Reshaping a nanobody against a Drosophila lectin domain

A phenylalanine stands out from a strand of the target, offering its aromatic ring to a binder. The target is the ricin B-type lectin domain of putative inactive polypeptide N-acetylgalactosaminyltransferase 12 from Drosophila melanogaster, and the binder is a nanobody. All structures and outcomes here come from a structural model, so they are plausible predictions that no experiment has checked.

Target sequence: ASGHVKTLEFPKKCLTINAKSQNLFLERCSTNNTLQNWTLTYVKDLRVAGNICAEVRPNLRLGYSFCHSLGGRQSWHYDSVSNQLMSNTKCLEFTDELNIFLAICDAANGKQRWILD

Starting nanobody: EVQLVESGGGLVQPGGSLRLSCAASGFTSYPTPMIGWVRRAPGKGEELVARLYLDDGSTSYADSVKGRFTISADISKNTAYLQMNSLRVEDTAVYYCARIGIKINDRIILKLYWGQGTLVTVSS

Predicted complex (target, then binder):
Amino acid sequence: ASGHVKTLEFPKKCLTINAKSQNLFLERCSTNNTLQNWTLTYVKDLRVAGNICAEVRPNLRLGYSFCHSLGGRQSWHYDSVSNQLMSNTKCLEFTDELNIFLAICDAANGKQRWILD
Amino acid sequence: EVQLVESGGGLVQPGGSLRLSCAASGFTSYPTPMIGWVRRAPGKGEELVARLYLDDGSTSYADSVKGRFTISADISKNTAYLQMNSLRVEDTAVYYCARIGIKINDRIILKLYWGQGTLVTVSS
């Protein structure tokens, strides 16, 4: 099913595509905003609008691109116990609404906790 | 209405070169800063061959074309290019340029735009 990807710490902040940047950002959650309507698929990509996928950029910032279904920087795993959203060996982390990136996984870090809703 | 029009395809011998163009027009939406080229060969699925990220200028290429194809853009002309060198028979395909746009009305909608395609045939 599709839905929001929210921070646990600030559950009204949703992972959102930015029209002016190739990086994703956090924005107030809205049901009428399809830029926030994500699906973690059976091939392990995190997609919006059917064919746009969350992607780890070479600088470890979280961005997006056309889905290619070949894993790599578009491969995601959600651990519902730790609330961590992982790509390969790194975890999705934020410091503020404009800075979302992949970092060394640390289950004690509240900035690495997400809700897939 | 947003339109993407590809041009520059044609018949070329192996080892030759072609330059594809993609003219964009009609933007009332906010196109995102990523431009892509996708190809579809007879009997095969879609292959994303090149991506250009306009925000930092970085590029990404499929392994099958790396070193031979170069994506670029002229922002002032709303035009993207794919320079294809050292062409091979397996590069024969219809080539499409693609953009992602954001439309804001009653709802915020993410929309994928691409054109009709331009045929590239690599053959003796």

Numbering runs sequentially along each chain, without an antibody scheme. The phenylalanine, target F66, starts out surrounded by binder M34, L48, A98, I100 and L112. Nearby, binder L110 in CDR3 rests on a hydrophobic patch formed by target I17, L35, V48, A49 and I52. Each round mutates the template, the best design so far, and is judged against it.

Round 1 makes D55→Y, I108→N and L110→V, and the variant outperforms the starting design in silico. In CDR2, position 55 trades a salt bridge with target R57 for packing against target K20. In CDR3, N108 preserves the backbone hydrogen bonds to target T34, while the shorter V110 lets go of target V48 and A49 and gains a backbone hydrogen bond to T34. The credit cannot be divided, and all three mutations enter the template.

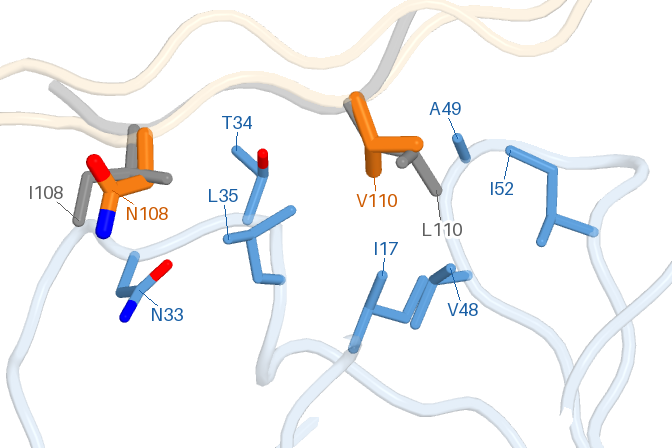
Binder L110→V and I108→N, with old side chains in gray and new ones in orange, beside target residues in blue, including T34, L35 and I52. The close-ups each come from a single predicted structure, whose polar contacts are dashed; the text goes by what most predictions agree on, which may be fewer bonds.

Round 2 pairs R99→A with V110→Y in CDR3, and the modelled interaction gets much weaker. Binder R99 only grazed target F66, whereas V110 sat against target I17, L35 and I52. The variant cannot be placed reliably, perhaps because tyrosine is too large for that patch. The template stays.

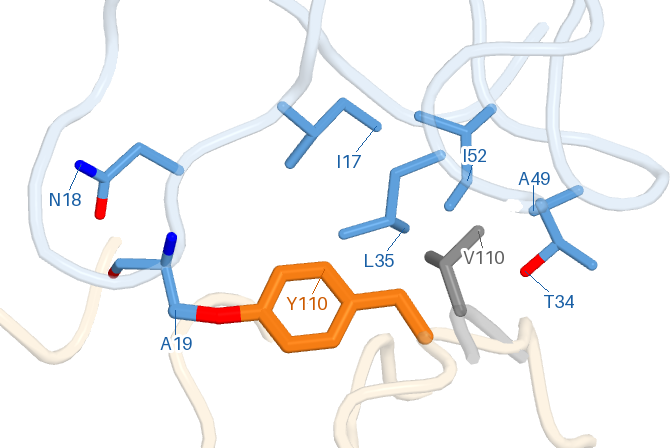
Binder V110→Y near target I17, L35 and I52.

Round 3 combines P33→I, M34→D and Y55→L, which is expected to reduce affinity sharply. No dependable binding geometry emerges. Binder M34 in CDR1 lay across target Y64, S65 and F66, where burying a charged aspartate would probably be costly, although the other mutations may contribute. All three are dropped.

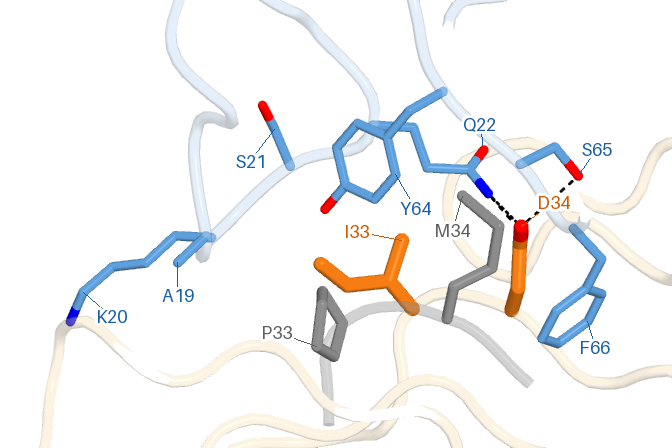
Binder M34→D and P33→I with target Q22, Y64 and F66.

Round 4 tries L112→V alone, and the modelled interaction gets stronger. The CDR3 valine keeps the leucine's contacts with target N51 and F66 and adds target I52, while binder R107 comes to rest on target N32. A compact, branched side chain seems to fit these strands better, and it is kept.

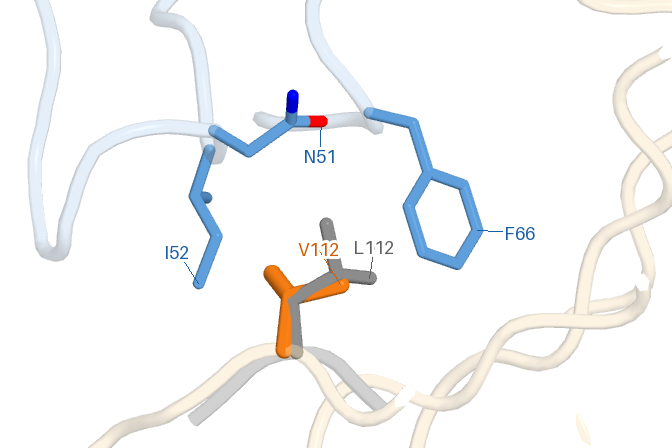
Binder L112→V beside target N51, I52 and F66.

Round 5 introduces M34→F and G101→A, a pair expected to enhance affinity. Binder F34 covers target Y64, S65 and F66 as methionine did, and also reaches target Q22. A ring plausibly suits this aromatic surface. Binder A101 makes no lasting contact but could stiffen CDR3, so either mutation may matter. Both are carried forward.

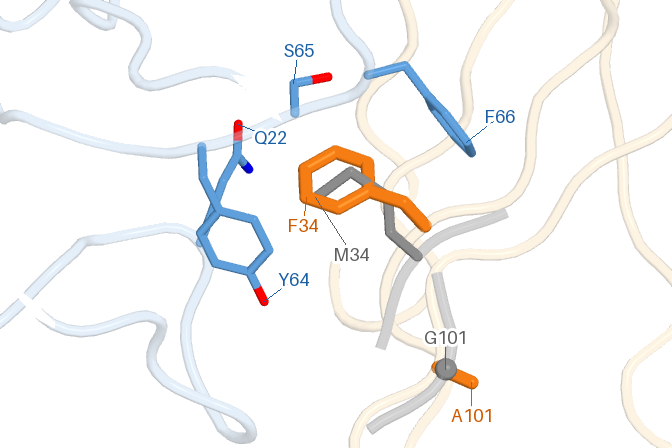
Binder M34→F and G101→A with target Q22, Y64, S65 and F66.

Round 6, with D56→P and I109→M, underperforms badly in silico. Before and after, binder position 56 only brushes target Q22, and position 109 only brushes target T34 and L35. The contacts do not explain the loss, and neither mutation is kept.

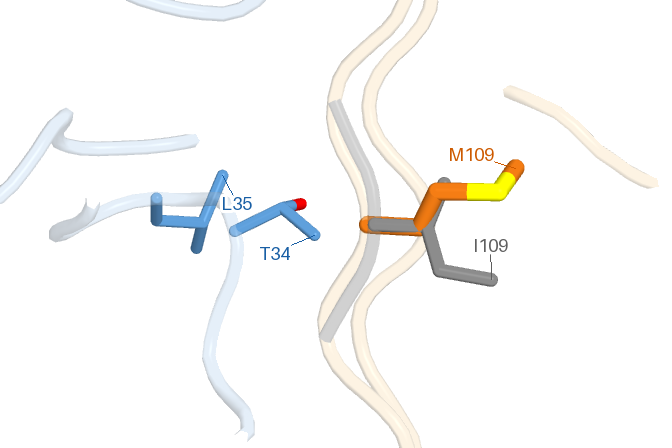
Binder I109→M next to target T34 and L35.

Round 7 makes Y53→D, I104→L and V110→A, and the modelled interaction weakens. Binder Y53 lay against target S21 and Q22 and hydrogen-bonded to the latter's backbone, but aspartate hardly reaches that loop. Binder L104 still meets target A19. Binder A110 largely withdraws from target L35 and I52, and binder N108 loses its backbone pairing with target T34. Lost packing is a likely cause, and the template is unchanged.

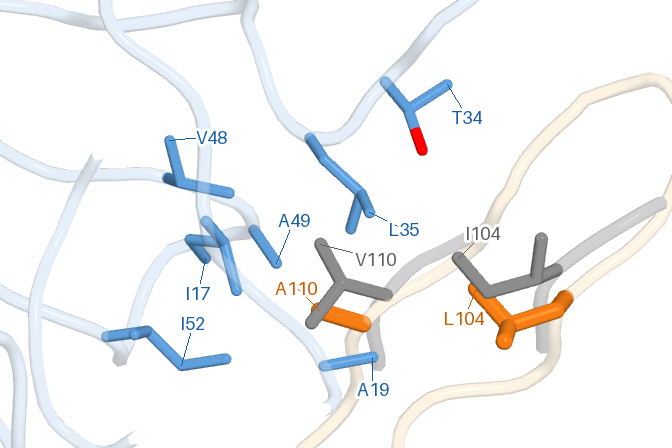
Binder V110→A and I104→L with target A19, T34, L35 and I52.

Round 8 tests I35→Y with I100→L, and predicted affinity falls steeply. Binder I35 was at the edge of target F66, and binder I100 pressed on target I52, S65 and F66. Extra bulk or altered branching may disturb the fit around the ring, though there is no trustworthy complex to inspect. The pair is discarded.

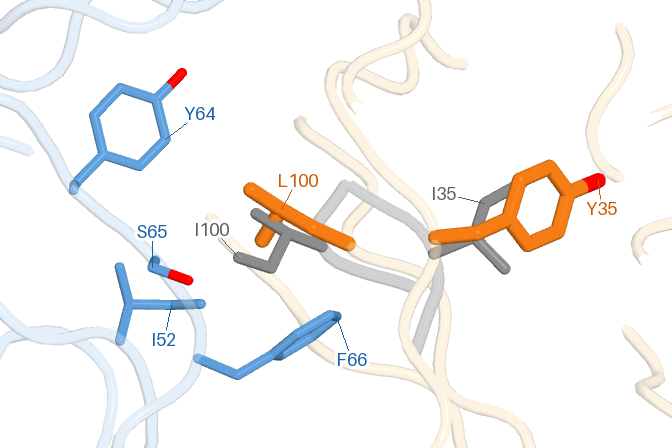
Binder I100→L and I35→Y near target I52, Y64 and F66.

Round 9 brings I35→M together with V110→Y and greatly underperforms the template in silico. The model finds no convincing arrangement to replace the valine's contacts with target T34, L35 and I52. Suspicion falls on the tyrosine, shared with round 2, but it has company both times. The template stands.

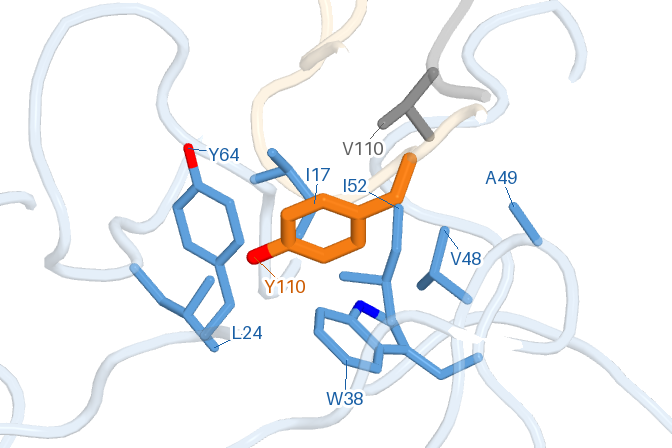
Binder V110→Y, overlaid on the template's pose, among target I17, V48, I52 and Y64.

Round 10 couples I35→Y with I100→P, and the modelled interaction becomes far weaker, again without a reliable complex. Proline would restrict the CDR3 backbone and give up isoleucine's reach toward target I52 and F66. Binder Y35, shared with round 8, could equally be responsible. Neither is retained.

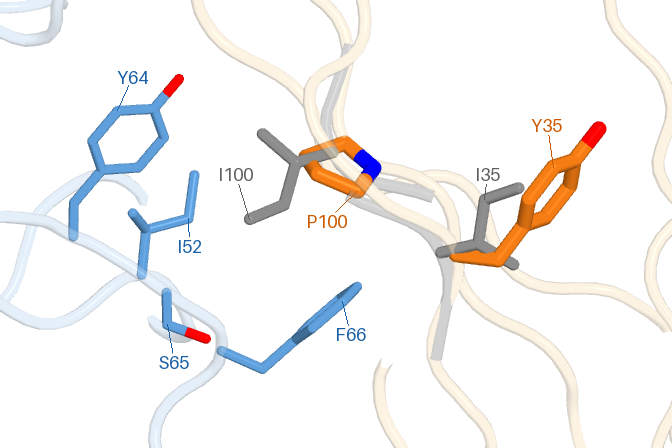
Binder I100→P and I35→Y, overlaid on the template's pose, with target I52 and F66.

Round 11 applies Y53→D and V110→A, which are expected to reduce affinity greatly. Binder D53 touches target Q22 but lacks the tyrosine's hydrogen bond, and A110 only skims the target's hydrophobic patch. Binder R51 also ends up near target R57, a like charge. Some new contacts form, including a hydrogen bond from binder D56 to target Q22, but the template stays. The milder loss in round 7 hints that I104→L cushioned this pair.

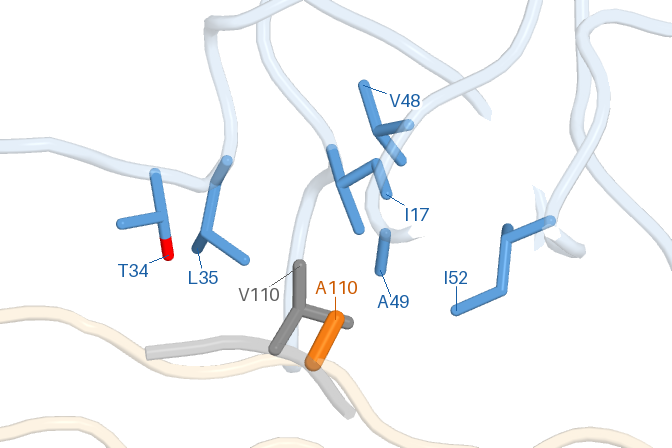
Binder V110→A with target I17, T34, L35 and I52.

Round 12 makes P31→I and N105→G, and the result outperforms the template in silico. In CDR1, proline had no stable contact, while isoleucine finds a nonpolar partner in target A19. Binder position 105 has no lasting contact either way, though glycine may help CDR3 turn. Binder N108 gains backbone pairing with target N32, and binder R51 shifts its packing from target S65 to F66. Both mutations join the template, their separate effects unknown.

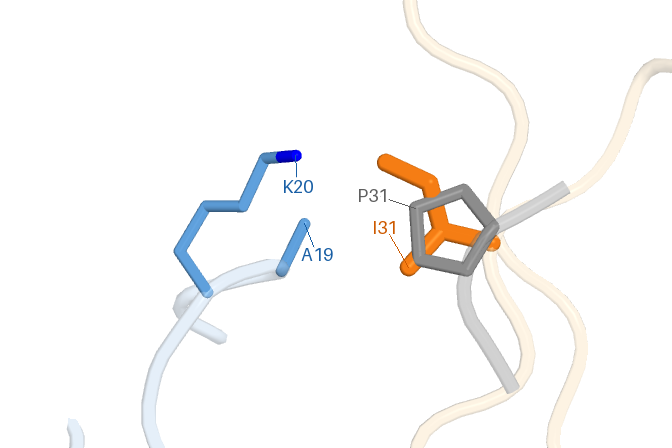
Binder P31→I beside target A19 and K20.

Round 13 tries D56→E and V110→N, and the modelled interaction weakens markedly. Binder E56 keeps the hydrogen bond to target Q22. Binder N110, however, loses the valine's backbone hydrogen bond to target T34 and its contact with target L35. A polar amide probably suits that greasy surface poorly, and the pair is set aside.

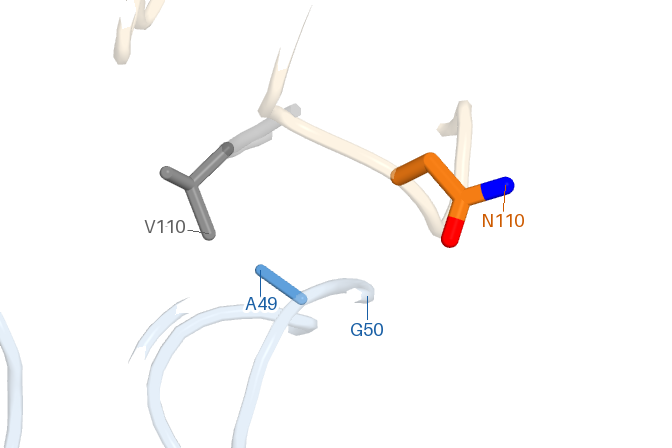
Binder V110→N near target A49 and G50, with the template overlaid on the new pose.

Round 14, with F34→Y and D106→E, performs about level with the template in silico. Binder Y34 stays on target Y64, S65 and F66 and adds hydrogen bonds to target Q22 and the backbone of Y64. Binder position 106 remains marginal to target N32. The new bonds may only repay the cost of taking a hydroxyl out of water. The template is kept.

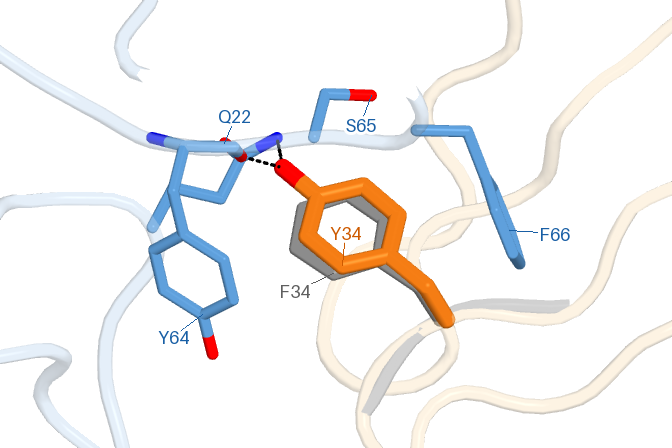
Binder F34→Y with target Q22, Y64, S65 and F66.

Round 15 combines Y53→F and N108→Y and is expected to reduce affinity. Binder F53 still lies on target S21 and Q22, but without a hydroxyl it loses the hydrogen bond to the Q22 backbone. Binder Y108 keeps its packing and a hydrogen bond to target T34, yet loses backbone pairing with target N32 and T34. Either loss could matter, and both mutations are left behind.

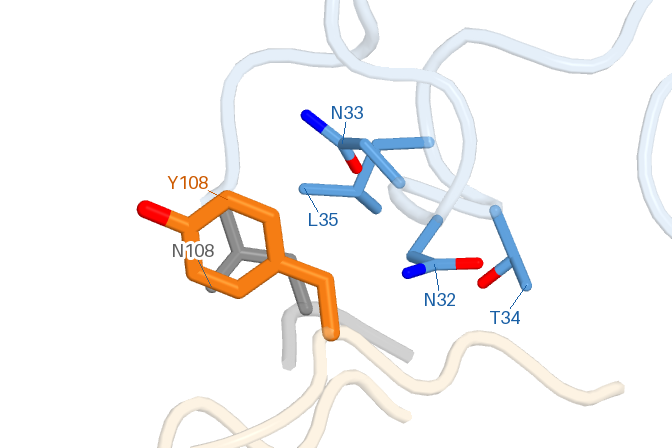
Binder N108→Y along target N32, N33, T34 and L35.

Round 16 tests V110→Y by itself, and it underperforms by a wide margin in silico. Where valine held target T34 and L35, tyrosine leaves no credible bound arrangement. This mutation alone is therefore enough, probably through crowding, and it could account for rounds 2 and 9. Valine remains.

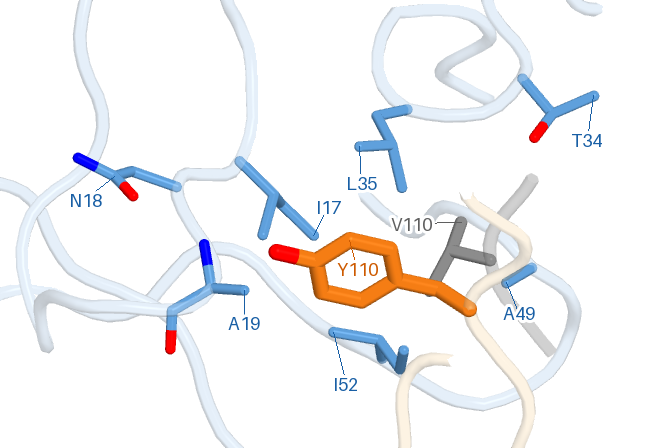
Binder V110→Y among target I17, A19, T34, L35 and I52.

Round 17 makes P33→L, F34→S and I102→L, and the modelled interaction gets much weaker. The binder has no well-defined placement. Serine removes the ring that covered target Y64 and F66, a plausible cause, but binder I102, which met target A19 and L35, changes too, as does the CDR1 proline. None is adopted.

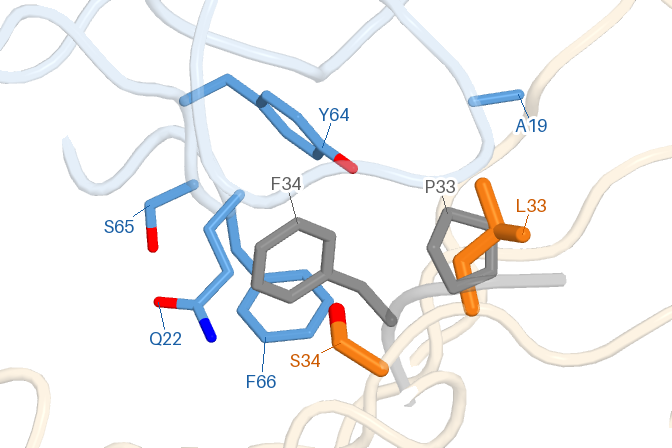
Binder F34→S and P33→L with target A19, Q22, Y64 and F66.

The best design is the template from round 12, which far outperforms the starting nanobody in silico. It carries P31→I, M34→F, D55→Y, G101→A, N105→G, I108→N, L110→V and L112→V.

Final nanobody: EVQLVESGGGLVQPGGSLRLSCAASGFTSYITPFIGWVRRAPGKGEELVARLYLYDGSTSYADSVKGRFTISADISKNTAYLQMNSLRVEDTAVYYCARIAIKIGDRNIVKVYWGQGTLVTVSS

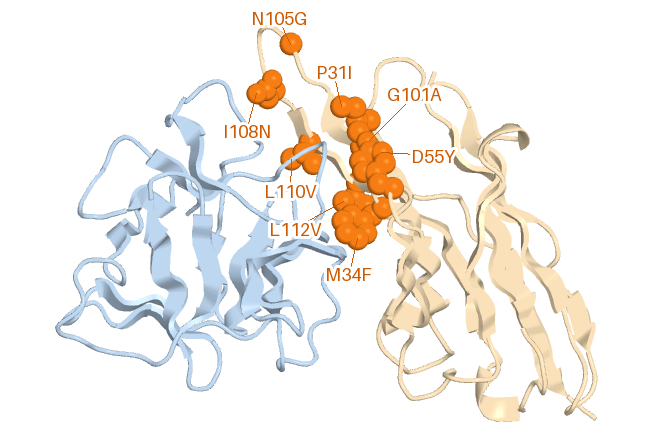
The whole final complex, with the target in pale blue, the binder in pale orange and side chains that differ from the start as orange spheres.

The predictions favor a binder that covers target I52, Y64 and F66 with largely nonpolar side chains: an aromatic ring at binder position 34, isoleucine at 100 and valine at 112, supported by L48, R51 and A98. They favor a modest hydrophobic residue at binder position 110 against target L35, with binder N108 pairing backbone to backbone with target N32 and T34. Along the target loop from A19 to Q22, the preferred design places binder isoleucines 31, 102 and 104 on the alanine, and binder tyrosines 53 and 55 on the polar residues that follow.

The clearest thing to avoid in the binder is tyrosine at 110. With less certainty, because they come in combinations, the predictions also disfavor alanine or asparagine at 110, small polar residues at 34, replacing Y53, tyrosine at 108, and changes to I35 and I100 beside the target's phenylalanine.